# An antibody interface with a DUF2283 protein

The target was a DUF2283 domain-containing protein from an Acidimicrobiia bacterium. Its binding site spanned several strands and their neighboring loops, mixing acidic side chains with nonpolar patches.

Target sequence: MIFSYDYDADALYIEITDSPVARTRQFDEGTMVDLDESGEVVGIEVLRPARAWPLKVIRASYELPDGDARILDSLWAQDPPRPYPFTRPPAFVS

Starting antibody Fv: VH: EVQLVESGGGLVQPGGSLRLSCAASGFTFSSNYMVWVRQAPGKGLEWVAFINNFGGDTYYADTMKGRFTISRDNSKNTLYLQMNSLRAEDTAVYYCTRTQHYFSNFDVWGQGTLVTVSS VL: DIQMTQSPSSLSASVGDRVTITCSASSSINFLYWYQQKPGKSPKPWIYRRSNLESGVPSRFSGSGSGTDFTLTISSLQPEDFATYYCQHSGYYPLTFGQGTKVEIK

Predicted starting complex, target first:
């Protein structure tokens, strides 16, 4: 599982597999799930990942690898979601 | 057939304004993010702006910030680019393109519309 | 900003040649995409992410690389492959393209 966070755009991608994307399913404004041809999760995109986004619904809809699911549960899958580690670092002003 | 058609290009003086439109058909417009990319004559591709599926998130290249505004009307299946304070270096073919989300490539492109900024 | 540098800027090659185009990023990136553009036409998505061919792209094309260095390879160049190829990254704002590599008939 690979996390890619663009702090200027406040956009996160959670890559689960390296498979080709066949389709994308929207879960809310700024939450998208990429699916392969067999309907398995390739990745999850989350805009503004500090907000409450529907990880719990996604977990109910799709089976993730156990190790990946455990990490995501540790980071977000509490009710309410705990603060995210993906935040803009302090500005380095010169 | 999935199609994007740009319009609104033309000749404009420096400091002027122009509004580009992009008509979308053959797909669910409100389920897709939209992008403007430009290409100056004989030059490479340059990203201009990005808008999410409902317009709540917008992103701009630094040279366009404060001058260009991306917007969309999902009821009309139309993407817009409002260009203000135009400069000679803004002369380019402007492409409307589709992406499924922020971390994706641009999978459908229009034919482009030419904007020429000169006296 | 991430600068994307393509090499070479242009090349001349014959039908049947093996062609390699490189794309180098100024910092490590996770998302790299390739586009093909023919004169007077819009770009077409060609390779997405690391090495995934878009639908309809011939198997003579391949993509590889990670970190800062990526390649597009054509194993046996065909007449329809003469075009300009662009790399593009995402994951660092602002999004940028390489300057392009023009593949010409020798």
């Amino acid at each position: 599982m690979i996390f890619s966070y663009d702090y200027d755009a406040d956009a996160l991608y959670i890559e689960i597999t390296d498979s080709p994307v066949a389709r994308t399913r929207q879960f809310d404004e700024g939450t998208m799930v990429d699916l392969d041809e067999s309907g398995e999760v390739v990745g999850i995109e989350v805009l503004r990942p500090a907000r409450a986004w529907p990880l719990k619904v996604i977990r109910a809809s799709y089976e993730l690898p156990d190790g990946d699911a455990r990490i995501l549960d540790s980071l977000w899958a509490q009710d309410p979601p705990r603060p995210y580690p993906f935040t803009r670092p302090p500005a380095f002003v010169s | 057939e999935v199609q994007l058609v740009e319009s609104g290009g033309g000749l404009v003086q420096p400091g002027g304004s122009l509004r580009l439109s992009c008509a979308a058909s053959g797909f669910t417009f409100s389920s897709n993010y939209m992008v403007w990319v430009r290409q100056a004559p004989g030059k490479g591709l340059e990203w201009v702006a990005f808008i999410n599926n409902f317009g709540g998130d917008t992103y701009y290249a630094d040279t366009m910030k404060g001058r260009f505004t991306i917007s969309r009307d999902n009821s009309k299946n139309t993407l817009y680019l409002q260009m203000n304070s135009l400069r000679a270096e803004d002369t380019a073919v402007y492409y409307c393109t589709r992406t499924q989300h922020y971390f994706s490539n641009f999978d459908v492109w229009g034919q482009g519309t030419l904007v020429t900024v000169s006296s | 900003d991430i600068q994307m540098t393509q090499s070479p800027s242009s090349l001349s090659a014959s039908v049947g040649d093996r062609v390699t185009i490189t794309c180098s990023a100024s910092s490590s990136i996770n998302f790299l995409y390739w586009y093909q553009q023919k004169p007077g036409k819009s770009p077409k998505p060609w390779i997405y992410r690391r090495s995934n061919l878009e639908s309809g792209v011939p198997s003579r094309f391949s993509g590889s690389g990670s970190g800062t260095d990526f390649t597009l390879t054509i194993s046996s160049l065909q007449p329809e492959d003469f075009a300009t190829y662009y790399c593009q990254h995402s994951g660092y704002y602002p999004l940028t393209f390489g300057q392009g590599t023009k593949v010409e008939i020798k």

Residues were numbered sequentially along each chain. All structures and effects were determined by computation, not by experiment. Each design was compared with the best so far, called the parent sequence, and its edits were carried forward only if it improved on that parent.

## The light-chain loops and heavy-chain CDR3

The first design had serine in place of light-chain Pro94, which had no stable contact with the target. Computed binding went down. No reliable pose emerged, so contacts could not explain the loss.

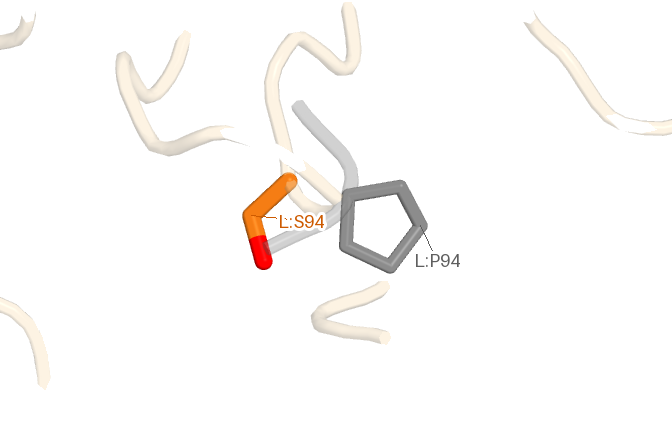
Serine in place of light-chain Pro94, with the old side chain gray and the new orange; target residues, blue in other close-ups, were too distant to draw. In every panel, a dashed line is a polar contact in that particular model; the discussion ignores those that don't recur across predictions.

Leucine was next put in place of light-chain Phe31, which lay against target Ser4 and Tyr13. Computed binding went up, and the edit was kept. Leucine touched target Tyr13 and Glu15, while light-chain Asn30 reached target Ile2 and light-chain Arg49 hydrogen-bonded to the target Ser19 backbone. The smaller side chain may have let its neighbors settle closer.

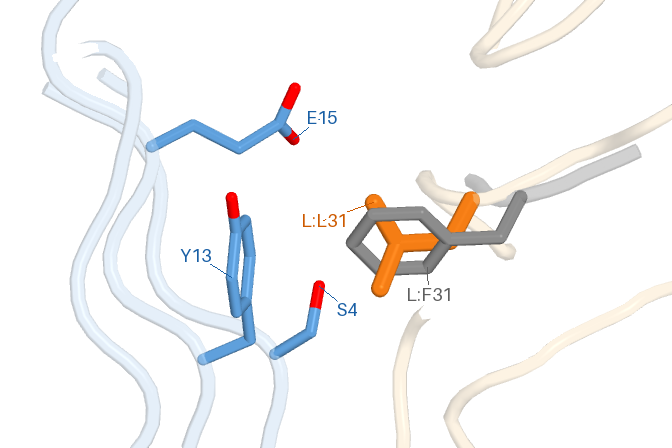
Leucine in place of light-chain Phe31, beside target Ser4, Tyr13 and Glu15.

Two heavy-chain edits followed: lysine in place of Gln100, which grazed target Thr24 and Met32, and leucine in place of Tyr102. That tyrosine rested against target Asp6, Ala9 and Ala11, hydrogen-bonding to Asp6 and, through its backbone, to target Glu45. The pair sent computed binding down. Lysine met target Thr24, but leucine kept only the backbone bond, suggesting that the ring's contacts were missed, although neither edit was tested alone.

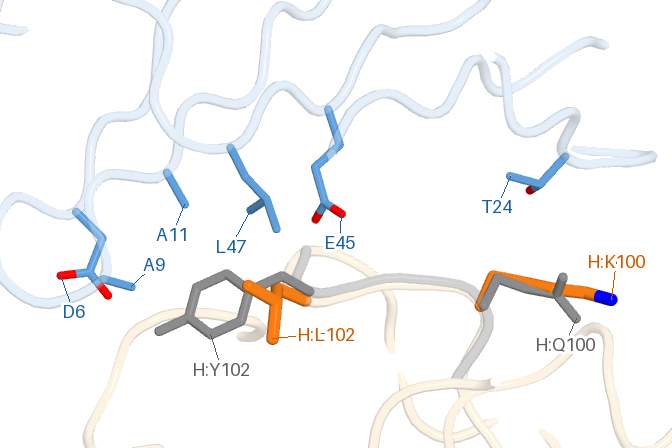
Leucine and lysine in place of heavy-chain Tyr102 and Gln100, near target Asp6, Thr24 and Glu45.

Another design put isoleucine in place of light-chain Leu31, which touched target Tyr13 and Glu15. Computed binding fell. Isoleucine retained only the tyrosine contact, perhaps because branching nearer the backbone suited this space less well.

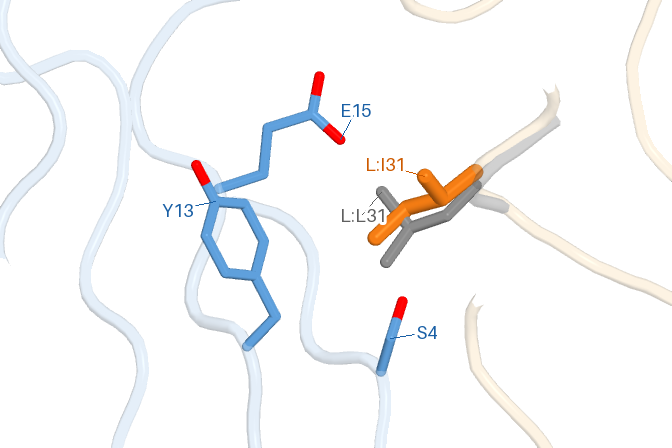
Isoleucine in place of light-chain Leu31, beside target Ser4, Tyr13 and Glu15.

## Heavy-chain CDR2 and the CDR3 loops

The heavy chain then received threonine in place of Asn52 and glutamate in place of Asp107, neither previously in stable contact, and phenylalanine in place of Tyr102, the partner of target Asp6. Phenylalanine also stood in place of light-chain Leu31, beside target Tyr13 and Glu15. Computed binding went down sharply. Threonine hydrogen-bonded to target Glu29, but heavy-chain Phe102 lacked the hydroxyl for target Asp6, and light-chain Phe31 and Arg50 no longer engaged target Glu15. These losses probably outweighed the gain.

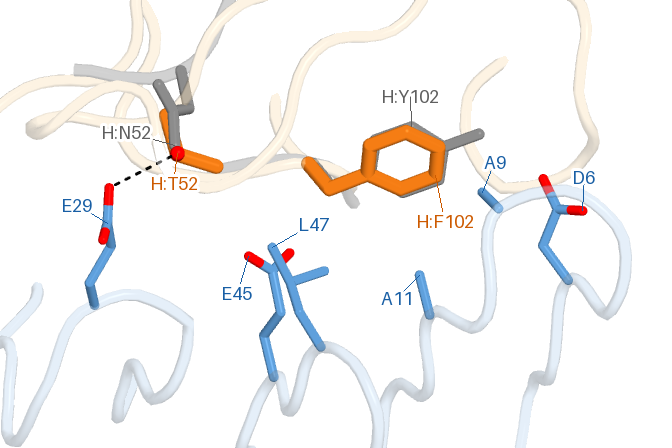
Phenylalanine and threonine in place of heavy-chain Tyr102 and Asn52, near target Asp6 and Glu29.

Glycine in place of heavy-chain Asn53, which hydrogen-bonded to target Gln26, was paired with phenylalanine in place of light-chain Leu31, the neighbor of target Tyr13 and Glu15. Computed binding went down. Glycine scarcely reached target Gln26, and the contacts gained earlier with leucine disappeared. Undoing that favorable edit likely explained at least part of the decline.

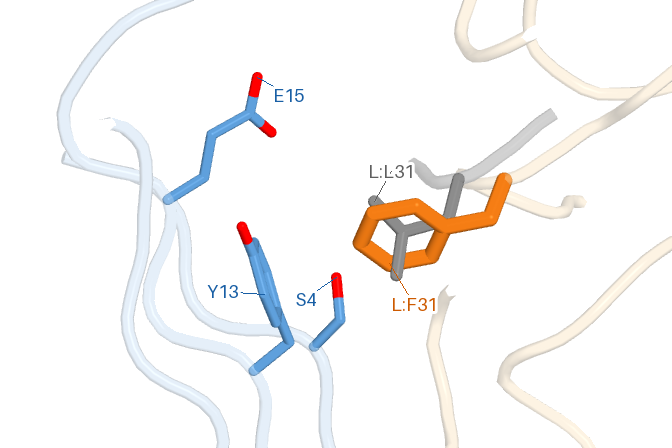
Phenylalanine in place of light-chain Leu31, beside target Ser4, Tyr13 and Glu15.

The next design had valine in place of heavy-chain Gln100, which grazed target Thr24 and Met32, and glutamine in place of light-chain Tyr92, which brushed target Tyr5 and Asp6. Computed binding rose, and both edits entered the parent sequence. Valine nestled against target Thr24 and glutamine against target Tyr7. Firmer packing at either position could have been responsible.

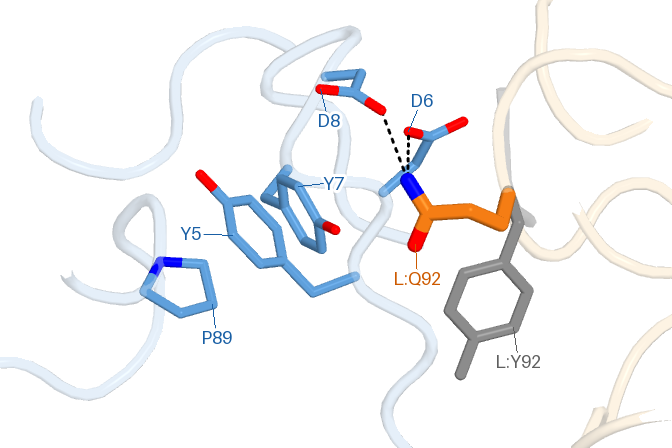
Glutamine in place of light-chain Tyr92, near target Tyr5, Asp6 and Tyr7.

Lysines were then put in place of heavy-chain Tyr59, which touched target Ala9, and heavy-chain Tyr102, the partner of target Asp6. Valine went in place of heavy-chain His101, which contacted target Tyr13 and Met32 and hydrogen-bonded to target Asp34 and Glu45. Phenylalanine stood in place of light-chain Tyr93, which met target Asp6 and Asp8. Computed binding dropped steeply. The pose was too uncertain to interpret, though removing two closely fitted heavy-chain CDR3 rings was a plausible cause.

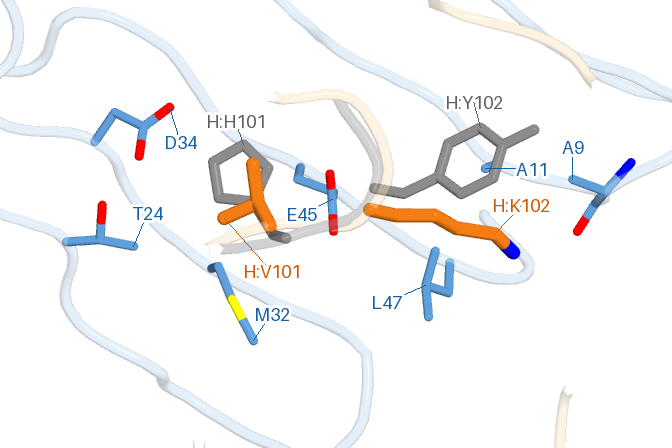
Valine and lysine in place of heavy-chain His101 and Tyr102, laid onto the earlier pose near target Ala11, Asp34 and Glu45.

## The periphery and the acidic patches

Phenylalanine was tried in place of heavy-chain Asn32, which made no lasting target contact. Computed binding was essentially unchanged, and the edit was set aside. The ring found no partner either, which likely explained its neutrality.

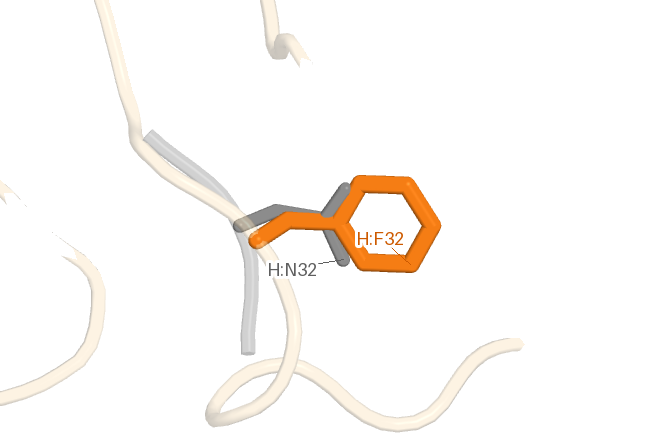
Phenylalanine in place of heavy-chain Asn32, with no target residue near enough to draw.

That edit was then combined with tryptophan in place of heavy-chain Tyr59, beside target Ala9; histidine in place of light-chain Asn52, which skimmed target Asp18, Ser19 and Pro20; and serine in place of the unengaged light-chain Pro94. Computed binding went up, and all four were kept.

Tryptophan hydrogen-bonded to the target Ala9 backbone and reached target Leu47. Histidine lay against the loop that asparagine had skimmed, hydrogen-bonding to target Asp18, while serine bonded to target Asp8 through both backbone and hydroxyl. These gains apparently outweighed losses around light-chain Asn30 and Leu31, including the latter's contact with target Glu15. No single edit could be credited: serine, unfavorable alone, either depended on its new surroundings or was carried by the others.

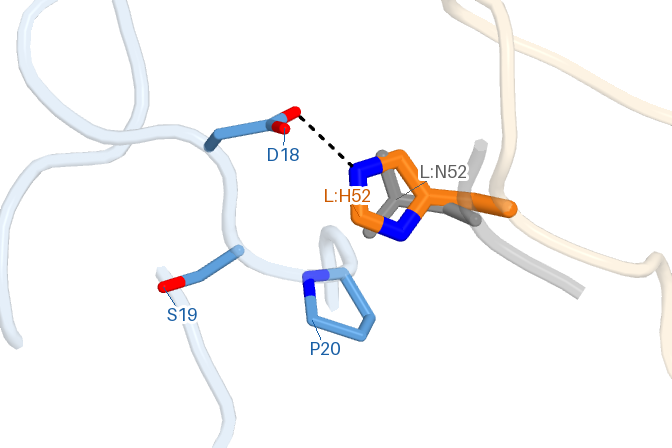
Histidine in place of light-chain Asn52, beside target Asp18, Ser19 and Pro20.

Next came threonine in place of heavy-chain Tyr102, which covered target Asp6, Ala9 and Ala11, and lysine in place of light-chain Leu31, now against target Ser4 and Tyr13. A large fall in computed binding followed. Threonine bonded only to target Glu45, and lysine formed a salt bridge with target Glu15. That charge pair seemingly could not offset the missing ring and lost light-chain bonds to target Asp18, Ser19 and Val21.

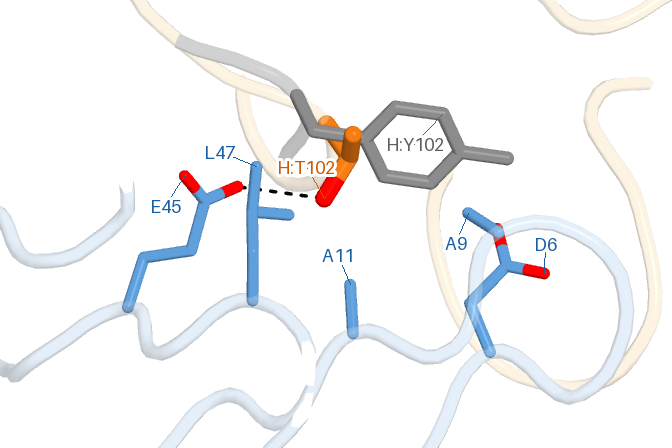
Threonine in place of heavy-chain Tyr102, near target Asp6, Ala9, Ala11 and Glu45.

Arginine was put in place of light-chain Gln92, which leaned on target Tyr7 and made backbone-to-backbone hydrogen bonds with target Tyr5 and Tyr7. Computed binding held about level, so glutamine stayed. Arginine kept the bond to target Tyr7, and light-chain Gly91 took over the other, suggesting that backbone pairing mattered more than side-chain packing here.

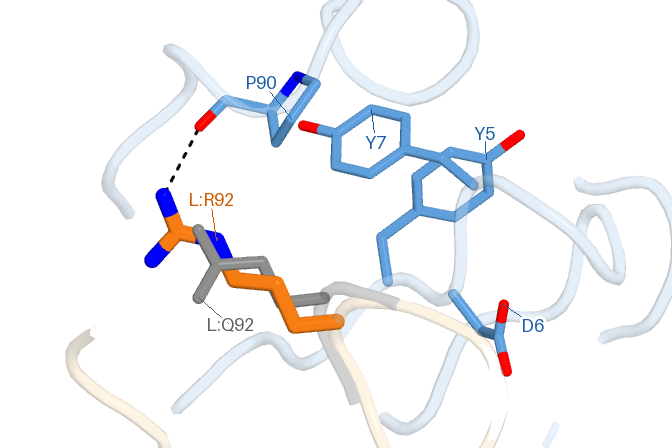
Arginine in place of light-chain Gln92, near target Tyr5, Asp6 and Tyr7.

## The strand face and its flanking loops

Another design placed tryptophan in place of heavy-chain Tyr33, which grazed target Glu29, Met32, Glu45 and Leu47, and methionine in place of heavy-chain Phe103, which contacted target Asp6, Ala11, Leu12, Tyr13 and Glu45. Computed binding hardly moved, and neither edit was kept. Tryptophan settled on target Met32 and Leu47, while methionine covered much of phenylalanine's patch and preserved its backbone bond to target Glu45. Both may have been tolerated, or their effects may have canceled.

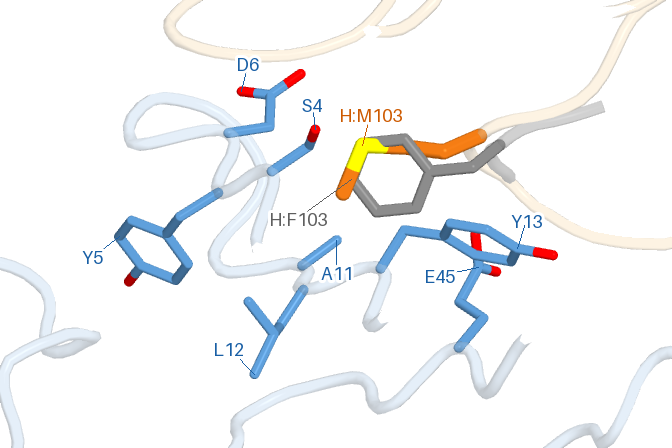
Methionine in place of heavy-chain Phe103, near target Asp6, Ala11, Tyr13 and Glu45.

Phenylalanine in place of heavy-chain Tyr102, the partner of target Asp6, was then joined by three light-chain edits. These were phenylalanine in place of Leu31 (against target Ser4 and Tyr13), asparagine in place of His52 (against target Asp18 to Pro20), and tyrosine in place of Gln92 (bonded to target Tyr5 and Tyr7). Computed binding went far down. Heavy-chain Phe102 kept the ring's packing but lost the bond to target Asp6, light-chain Asn52 covered less of its loop, and light-chain Tyr92 lost the backbone pairing. Each could have contributed.

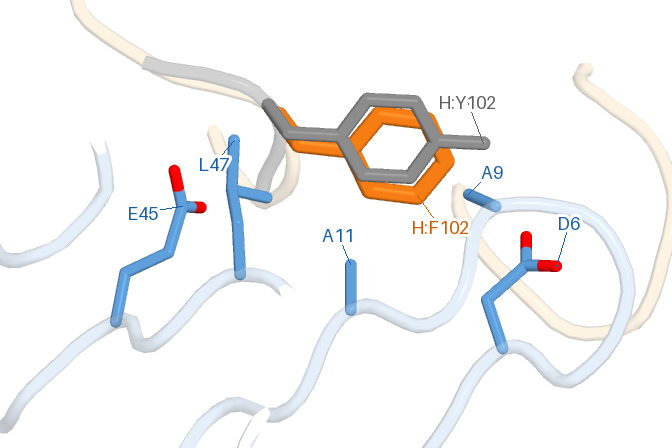
Phenylalanine in place of heavy-chain Tyr102, near target Asp6, Ala9, Ala11 and Glu45.

The heavy chain next took leucine in place of Asn53 (bonded to target Gln26), histidine in place of Asp57 (salt-bridged to target Arg48), and valine in place of Trp59 (against target Ala9 and Leu47). Glycine went in place of light-chain Tyr48, which bonded to the target Val21 backbone. Computed binding stayed about the same, leaving the parent sequence intact. Leucine contacted target Gln26, Glu29 and Met32, and histidine met target Ala9, Leu47 and Arg48. Glycine made no stable contact, and target Glu45 traded its hydrogen bonds with heavy-chain CDR3 for bonding with heavy-chain Tyr33. Gains and losses appeared to balance.

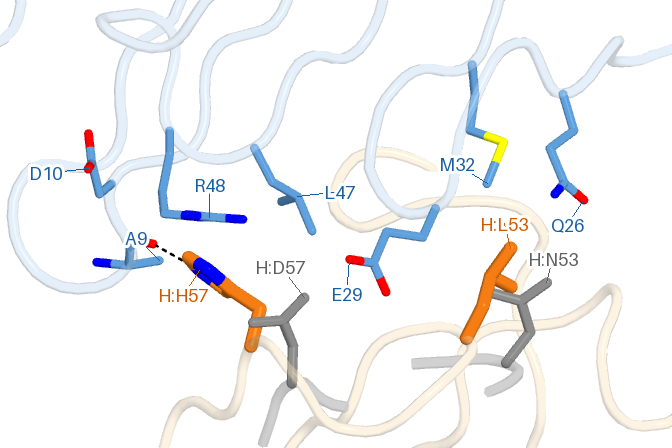
Histidine and leucine in place of heavy-chain Asp57 and Asn53, near target Gln26, Glu29, Leu47 and Arg48.

## The whole interface

The best design carried heavy-chain Phe32, Trp59 and Val100 with light-chain Leu31, His52, Gln92 and Ser94. Its computed binding was far above that of the starting antibody, and its interface was predicted with confidence.

Best sequence: VH: EVQLVESGGGLVQPGGSLRLSCAASGFTFSSFYMVWVRQAPGKGLEWVAFINNFGGDTWYADTMKGRFTISRDNSKNTLYLQMNSLRAEDTAVYYCTRTVHYFSNFDVWGQGTLVTVSS VL: DIQMTQSPSSLSASVGDRVTITCSASSSINLLYWYQQKPGKSPKPWIYRRSHLESGVPSRFSGSGSGTDFTLTISSLQPEDFATYYCQHSGQYSLTFGQGTKVEIK

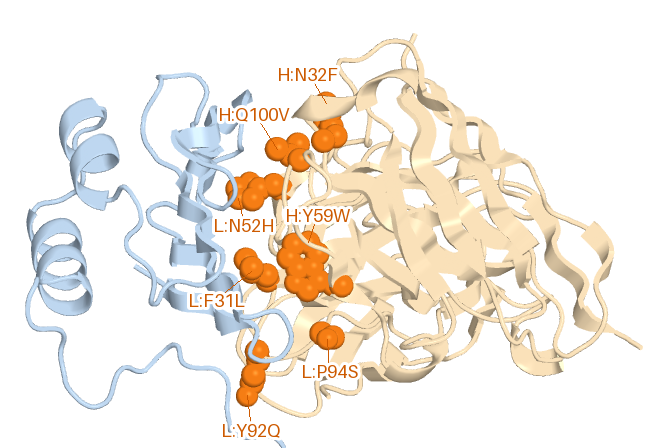
The whole complex, with the target pale blue, the antibody pale orange and side chains that differed from the start as orange spheres.

The predictions favored a core of heavy-chain rings: His101 hydrogen-bonding to target Asp34 and Glu45, Tyr102 offering its hydroxyl to target Asp6, and Phe103 lying on the strands, where methionine might also serve. Beside target Tyr13, they preferred leucine at light-chain position 31 to phenylalanine or isoleucine.

With less certainty, because these edits came in groups, they favored nonpolar packing from heavy-chain Val100 and Trp59, backbone pairing at light-chain Gln92, and hydrogen-bond donors at light-chain positions 52 and 94 facing target aspartates. Light-chain Arg49 and Arg50, never edited, complemented target Glu15 and Asp18. The main thing to avoid was replacing heavy-chain Tyr102: although it was never edited alone, computed binding went down in every design that lacked it.